The starting design was a 69-residue minibinder that set three helices and a connecting loop against hypoxanthine phosphoribosyltransferase from Oenococcus. Every structure and every effect on binding described here was predicted by computation, and none was measured.

Target sequence: MTDTDPRFSKILHDHREIETAAKRIGAQIDRDYAGKTPILVVVLKGAVMWAGDLFKNISIDVEMDFIDIASYHGGIASSNEITLRTDLTSDVKDRDVIIVEDIVDTGLSLRYLESLLSRRGARSVKTATMLNKQKGHKVDIRADYVGFEIDNEFVAGYGLDYQEIWRNLPFIGVVNPDIYS

Starting binder sequence: MILKRKPTKKDVLELFDALFDDIDERRKENGKPPLSPAFKEKFRKKAQSEDFIEKNSPALRMLYNHILR

On the binder's first helix, L19, F20 and I23 gathered around target F55, while R26 and R27 formed hydrogen bonds to target N57 and S59. The second helix laid F39 and F43 along target D61 to M64. The third surrounded target F66 with F52, N56, A59 and L60, then carried M62, L63, H66 and I67 onto the target helix bearing V48, M49, G52 and D53. Each step mutated the best design so far, called the current lead.

Step 1 changed L to V at position 35 and H to K at position 66. The variant was predicted to bind less tightly than the current lead. The shorter valine nearly lost contact with target D61. Lysine formed a salt bridge with target D53 and a hydrogen bond to Y158, but lacked the histidine's bond to the backbone of target M49. Binder F16 and F20 also lost their hydrophobic contacts. New salt bridges, here and elsewhere, apparently did not make up for these losses, and neither mutation was kept.

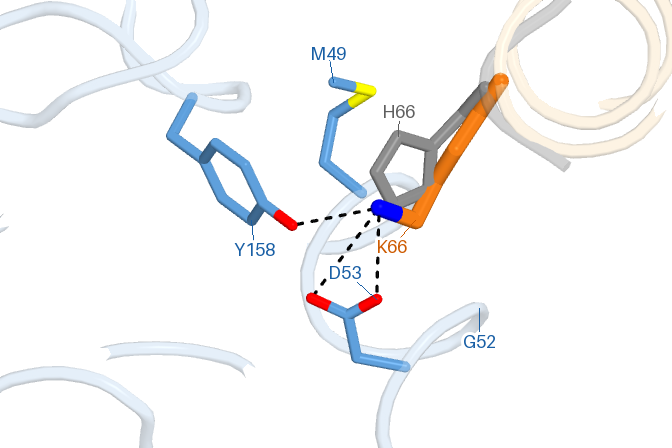
H to K at position 66 beside target M49, G52, D53 and Y158, with the old side chain gray, the new one orange and target residues blue. Throughout, dashed lines are the polar contacts of just the one model drawn; a bond that most other predictions lack is treated as absent in the text.

Step 2 changed L to I at position 19 and L to M at position 35. Judged against the current lead, the pair diminished predicted binding and was dropped. Isoleucine still met target F55 and added K56, but binder F20 and I23 no longer rested on F55. Methionine, like valine before it, only grazed target D61. Either looser packing around target F55 or a poorer fit of the binder loop could have been responsible.

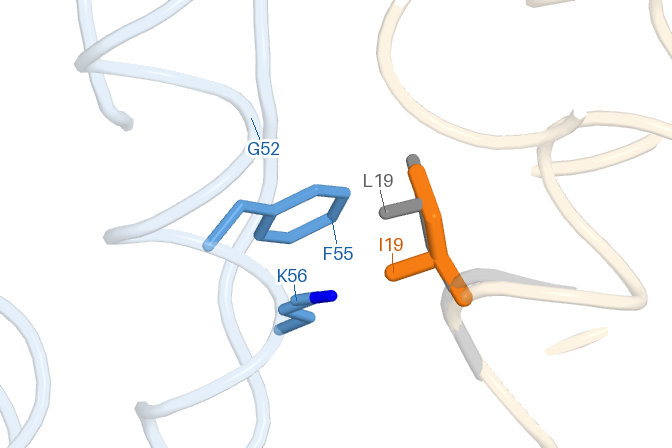
L to I at position 19, with target G52, F55 and K56.

Step 3 changed N to R at position 56 and L to K at position 63. The variant was expected to bind far less avidly than the current lead and was discarded. The asparagine had lain against target F66, and the leucine against target V48 and M64. The variant could not be placed reliably, so its contacts were unknown. Burying charge on these nonpolar surfaces was a plausible cause, though the two mutations were not separated.

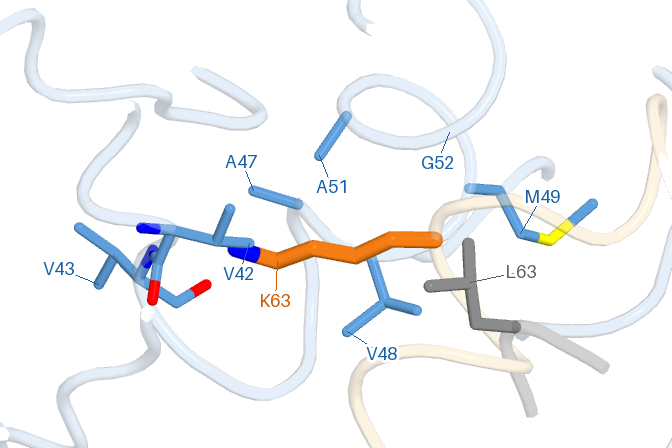
L to K at position 63, laid onto the earlier design's pose near target V48, M49, A51 and G52.

Step 4 changed K to L at position 55 and I to Q at position 67. Computed affinity was lower than that of the current lead, which stayed in place. Leucine retained contact with target T86 but could not replace the lysine's hydrogen bonds to the backbone of target D87 and L88. Glutamine stayed against target G52 and added hydrogen bonds to D53 and K56. Such bonds must compete with water, and may not have repaid the loss of backbone anchoring and of a nonpolar side chain at position 67.

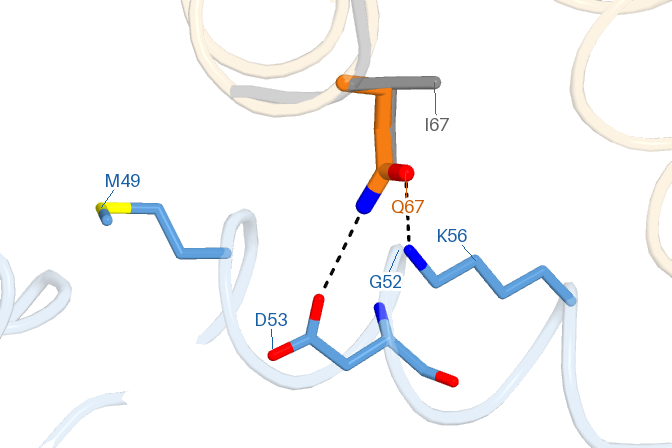
I to Q at position 67, with target M49, G52, D53 and K56.

Step 5 changed D to L at position 22 and R to K at position 26. The modelled complex was much less tight than that of the current lead, and the pair was set aside. Leucine touched target K56 as aspartate had. Arginine had both rested on and hydrogen-bonded to target N57, whereas lysine scarcely reached it. Binder F20, F39 and K55 lost contacts too. Loss of the arginine's broad guanidinium group may have mattered, as may removal of a negative charge beside target K56.

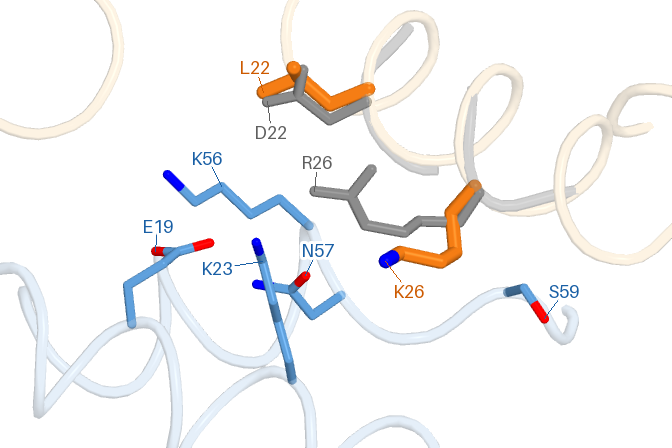
R to K at position 26 and D to L at position 22, with target K23, K56, N57 and S59.

Step 6 changed I to V at position 23. Relative to the current lead, this conferred essentially no change in predicted binding, and isoleucine stayed. Valine gave up target S59 but held F55 and K56, while binder R27 gained a salt bridge to target D61. A smaller branched hydrophobic residue seemed sufficient here.

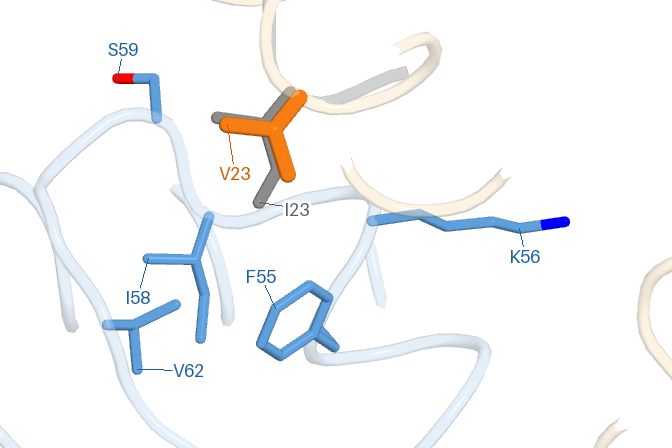
I to V at position 23, with target F55, K56 and S59.

Step 7 changed D to E at position 22. The variant was expected to bind about as well as the current lead and was not adopted. Both acids lay against target K56, suggesting that extra length mattered little when the charge was preserved.

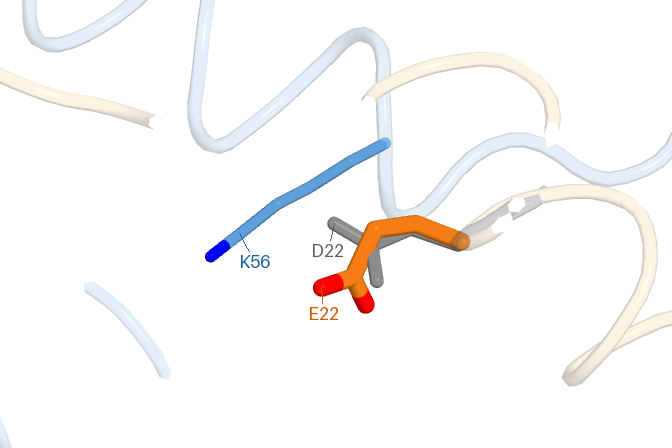
D to E at position 22, with target K56.

Step 8 changed I to T at position 23 and M to Q at position 62. Predicted affinity fell below that of the current lead, and neither mutation was retained. Threonine kept only target S59, losing F55 and K56, and binder F20 also came away from F55. Glutamine kept target V48 but lost M49 and R167. Since the similarly sized valine had been tolerated, threonine's polarity was a likely liability, although reduced packing at position 62 could also have explained the result.

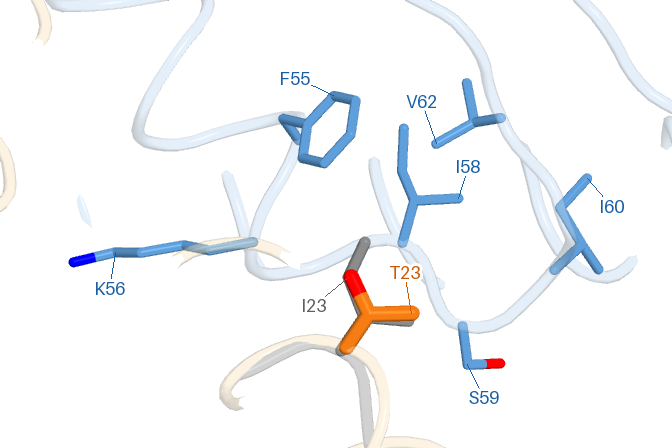
I to T at position 23, with target F55, K56, S59 and V62.

Step 9 changed F to L at position 52. This variant was predicted to hold the target less tightly than the current lead, so phenylalanine remained. Its ring had sat against target F66, whereas leucine only brushed D65, F66 and T89. Binder K55 also lost its bond to the backbone of target L88. Hydrophobicity alone seemed insufficient without the ring's reach and flat face.

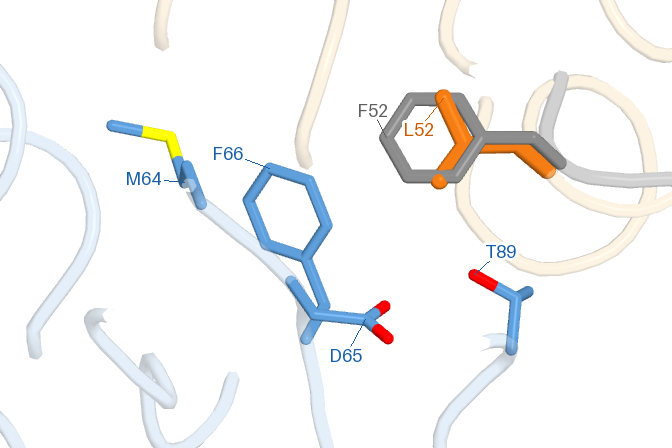
F to L at position 52, with target M64, D65, F66 and T89.

Step 10 changed N to Q at position 30 and R to N at position 69. Judged against the current lead, the pair improved predicted binding, and both were carried forward. Asparagine at position 30 had hardly reached target S59, while glutamine, one methylene longer, formed a hydrogen bond to it. Position 69 made no lasting target contact in either form. The new bond was the visible explanation, but no variant isolated it from the removal of the terminal arginine.

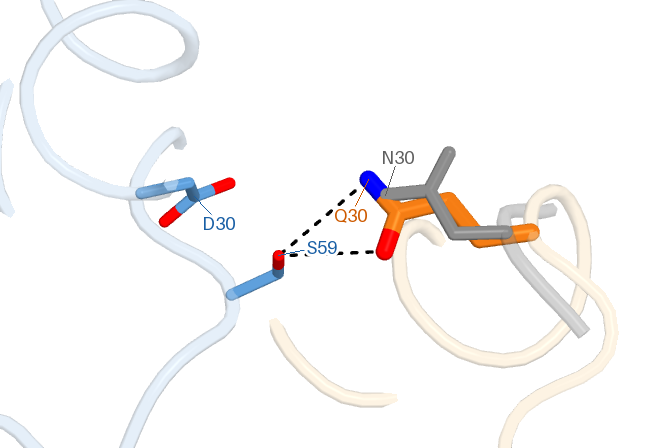
N to Q at position 30, with target D30 and S59.

Step 11 changed F to Y at position 43 and L to E at position 60. The variant was expected to bind far less avidly than the current lead and was rejected. The phenylalanine had contacted target E63 and M64, and the leucine target F66. No dependable arrangement of the new complex emerged. A carboxylate among the residues enclosing target F66 would probably have been costly, though the tyrosine's hydroxyl might have contributed.

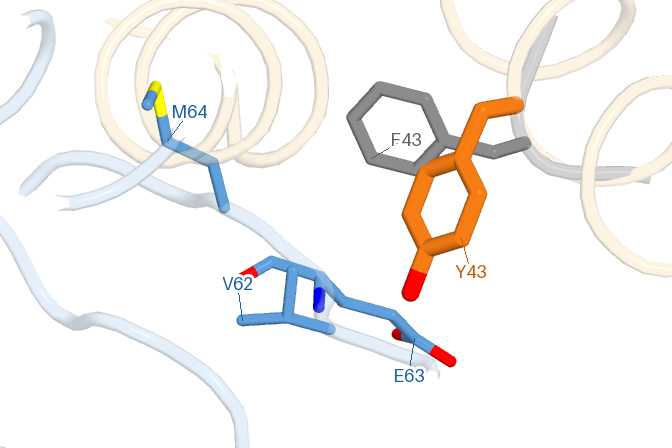
F to Y at position 43, laid onto the earlier design's pose near target V62, E63 and M64.

Step 12 changed K to V at position 46. Computed affinity was similar to that of the current lead, which kept its lysine. That residue formed a salt bridge with target E63 and a hydrogen bond to S90, whereas valine merely skimmed target T89. Binder K55 gained a hydrogen bond to the same threonine. The lost polar contacts may have been worth little, or been offset by this gain.

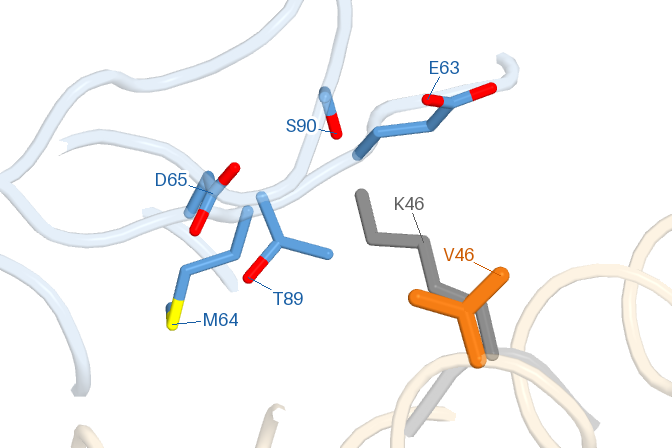
K to V at position 46, with target E63, T89 and S90.

Step 13 changed F to Q at position 43. The modelled complex was tighter than that of the current lead, and the variant replaced it. Glutamine kept contact with target E63 but lost M64. Elsewhere, binder F39 reached target T37 and binder K55 formed a hydrogen bond to target T89. A flexible amide may have suited its acidic neighbor and let nearby residues settle, but the contacts at position 43 did not themselves explain the gain.

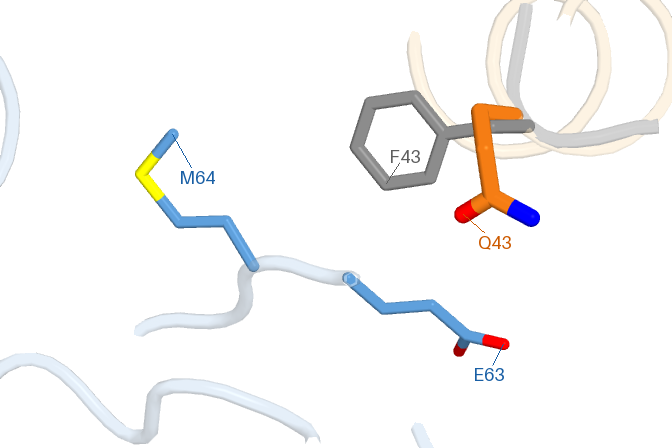
F to Q at position 43, with target E63 and M64.

Step 14 changed I to P at position 2. Compared with the current lead, this left predicted binding about the same, and it was not kept. Neither residue engaged the target consistently from the binder's N-terminal loop, which probably explained the tolerance.

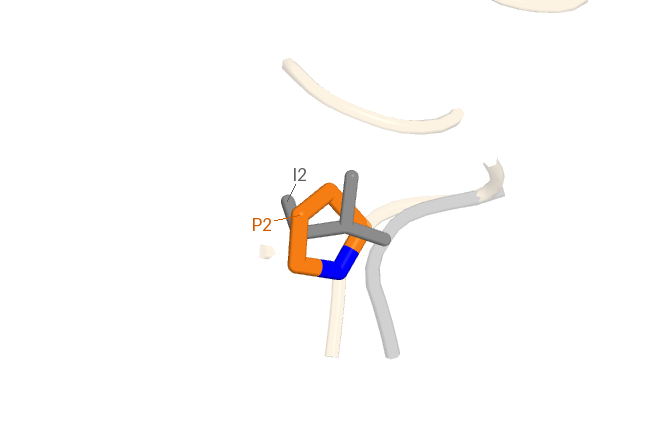
I to P at position 2, with no target residue close enough to be drawn.

Step 15 changed L to A at position 63 and H to K at position 66. The variant was expected to bind much less avidly than the current lead and was discarded. Leucine had bridged target V48 and M64, while histidine had lain against target M49, D53 and Y158, hydrogen-bonding to the first two. The variant's placement was too uncertain to assign contacts. The same lysine had accompanied a smaller loss in step 1, hinting that alanine left a damaging cavity, although the two variants also differed elsewhere.

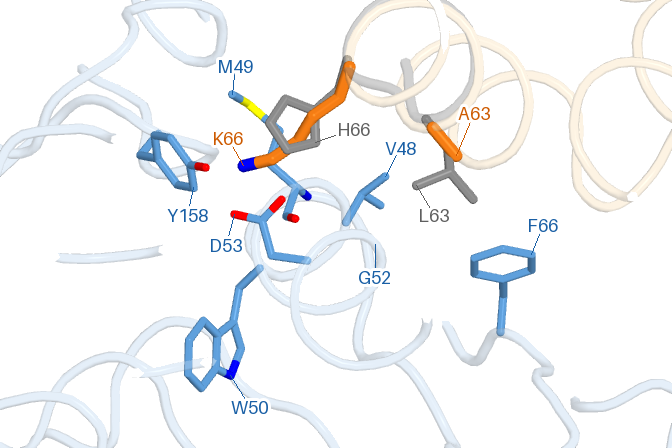
H to K at position 66 and L to A at position 63, laid onto the earlier design's pose near target V48, M49, D53 and Y158.

Step 16 changed I to V at position 23, now alongside the mutations from steps 10 and 13. Predicted affinity was close to that of the current lead, and isoleucine was retained. Valine preserved the contacts with target F55, K56 and S59, again suggesting that isoleucine's extra carbon was dispensable.

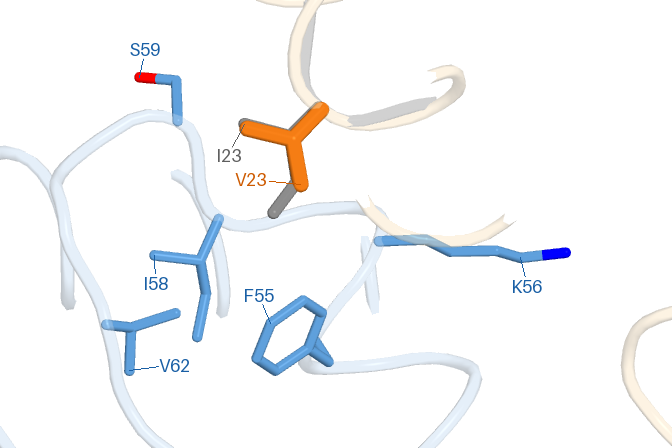
I to V at position 23, with target F55, K56, I58, S59 and V62.

The best design overall came from step 13 and was predicted to bind better than the start, with a confidently modelled interface. It carried N to Q at position 30, F to Q at position 43 and R to N at position 69.

Final binder sequence: MILKRKPTKKDVLELFDALFDDIDERRKEQGKPPLSPAFKEKQRKKAQSEDFIEKNSPALRMLYNHILN

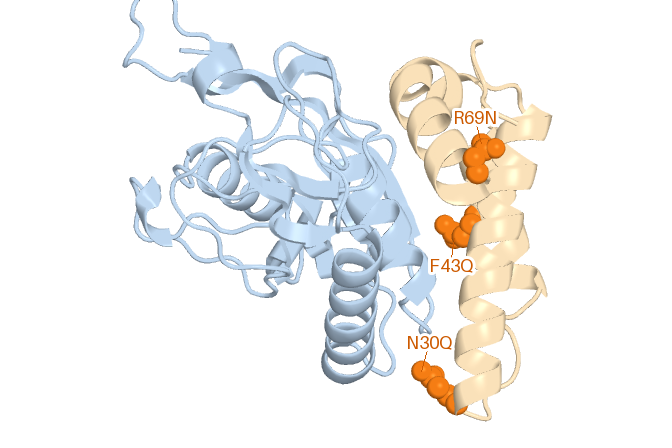
The whole final complex, with the target pale blue, the binder pale orange and side chains that differ from the start as orange spheres.

For this target, the predictions favored a nonpolar core on the binder's third helix: an aromatic ring at position 52 and leucine at 60 against target F66, methionine at 62 over target V48 and M49, and leucine at 63 between target V48 and M64. They also favored hydrophobic cover of target F55 by binder L19, F20 and either isoleucine or valine at 23. Around these patches, they favored polar side chains able to reach the target backbone, notably binder R26, K55 and H66, together with glutamine at 30 beside target S59 and at 43 beside target E63. Either acid served at binder position 22, and positions 2 and 46 tolerated the replacements tried.

The predictions disfavored variants that put charge into the core, shrank its side chains, loosened the cover of target F55, replaced binder L35, or traded backbone hydrogen bonds for new side-chain contacts. Most of these losses came from paired mutations, so the firmest individual preferences were phenylalanine over leucine at binder position 52 and glutamine over phenylalanine at 43.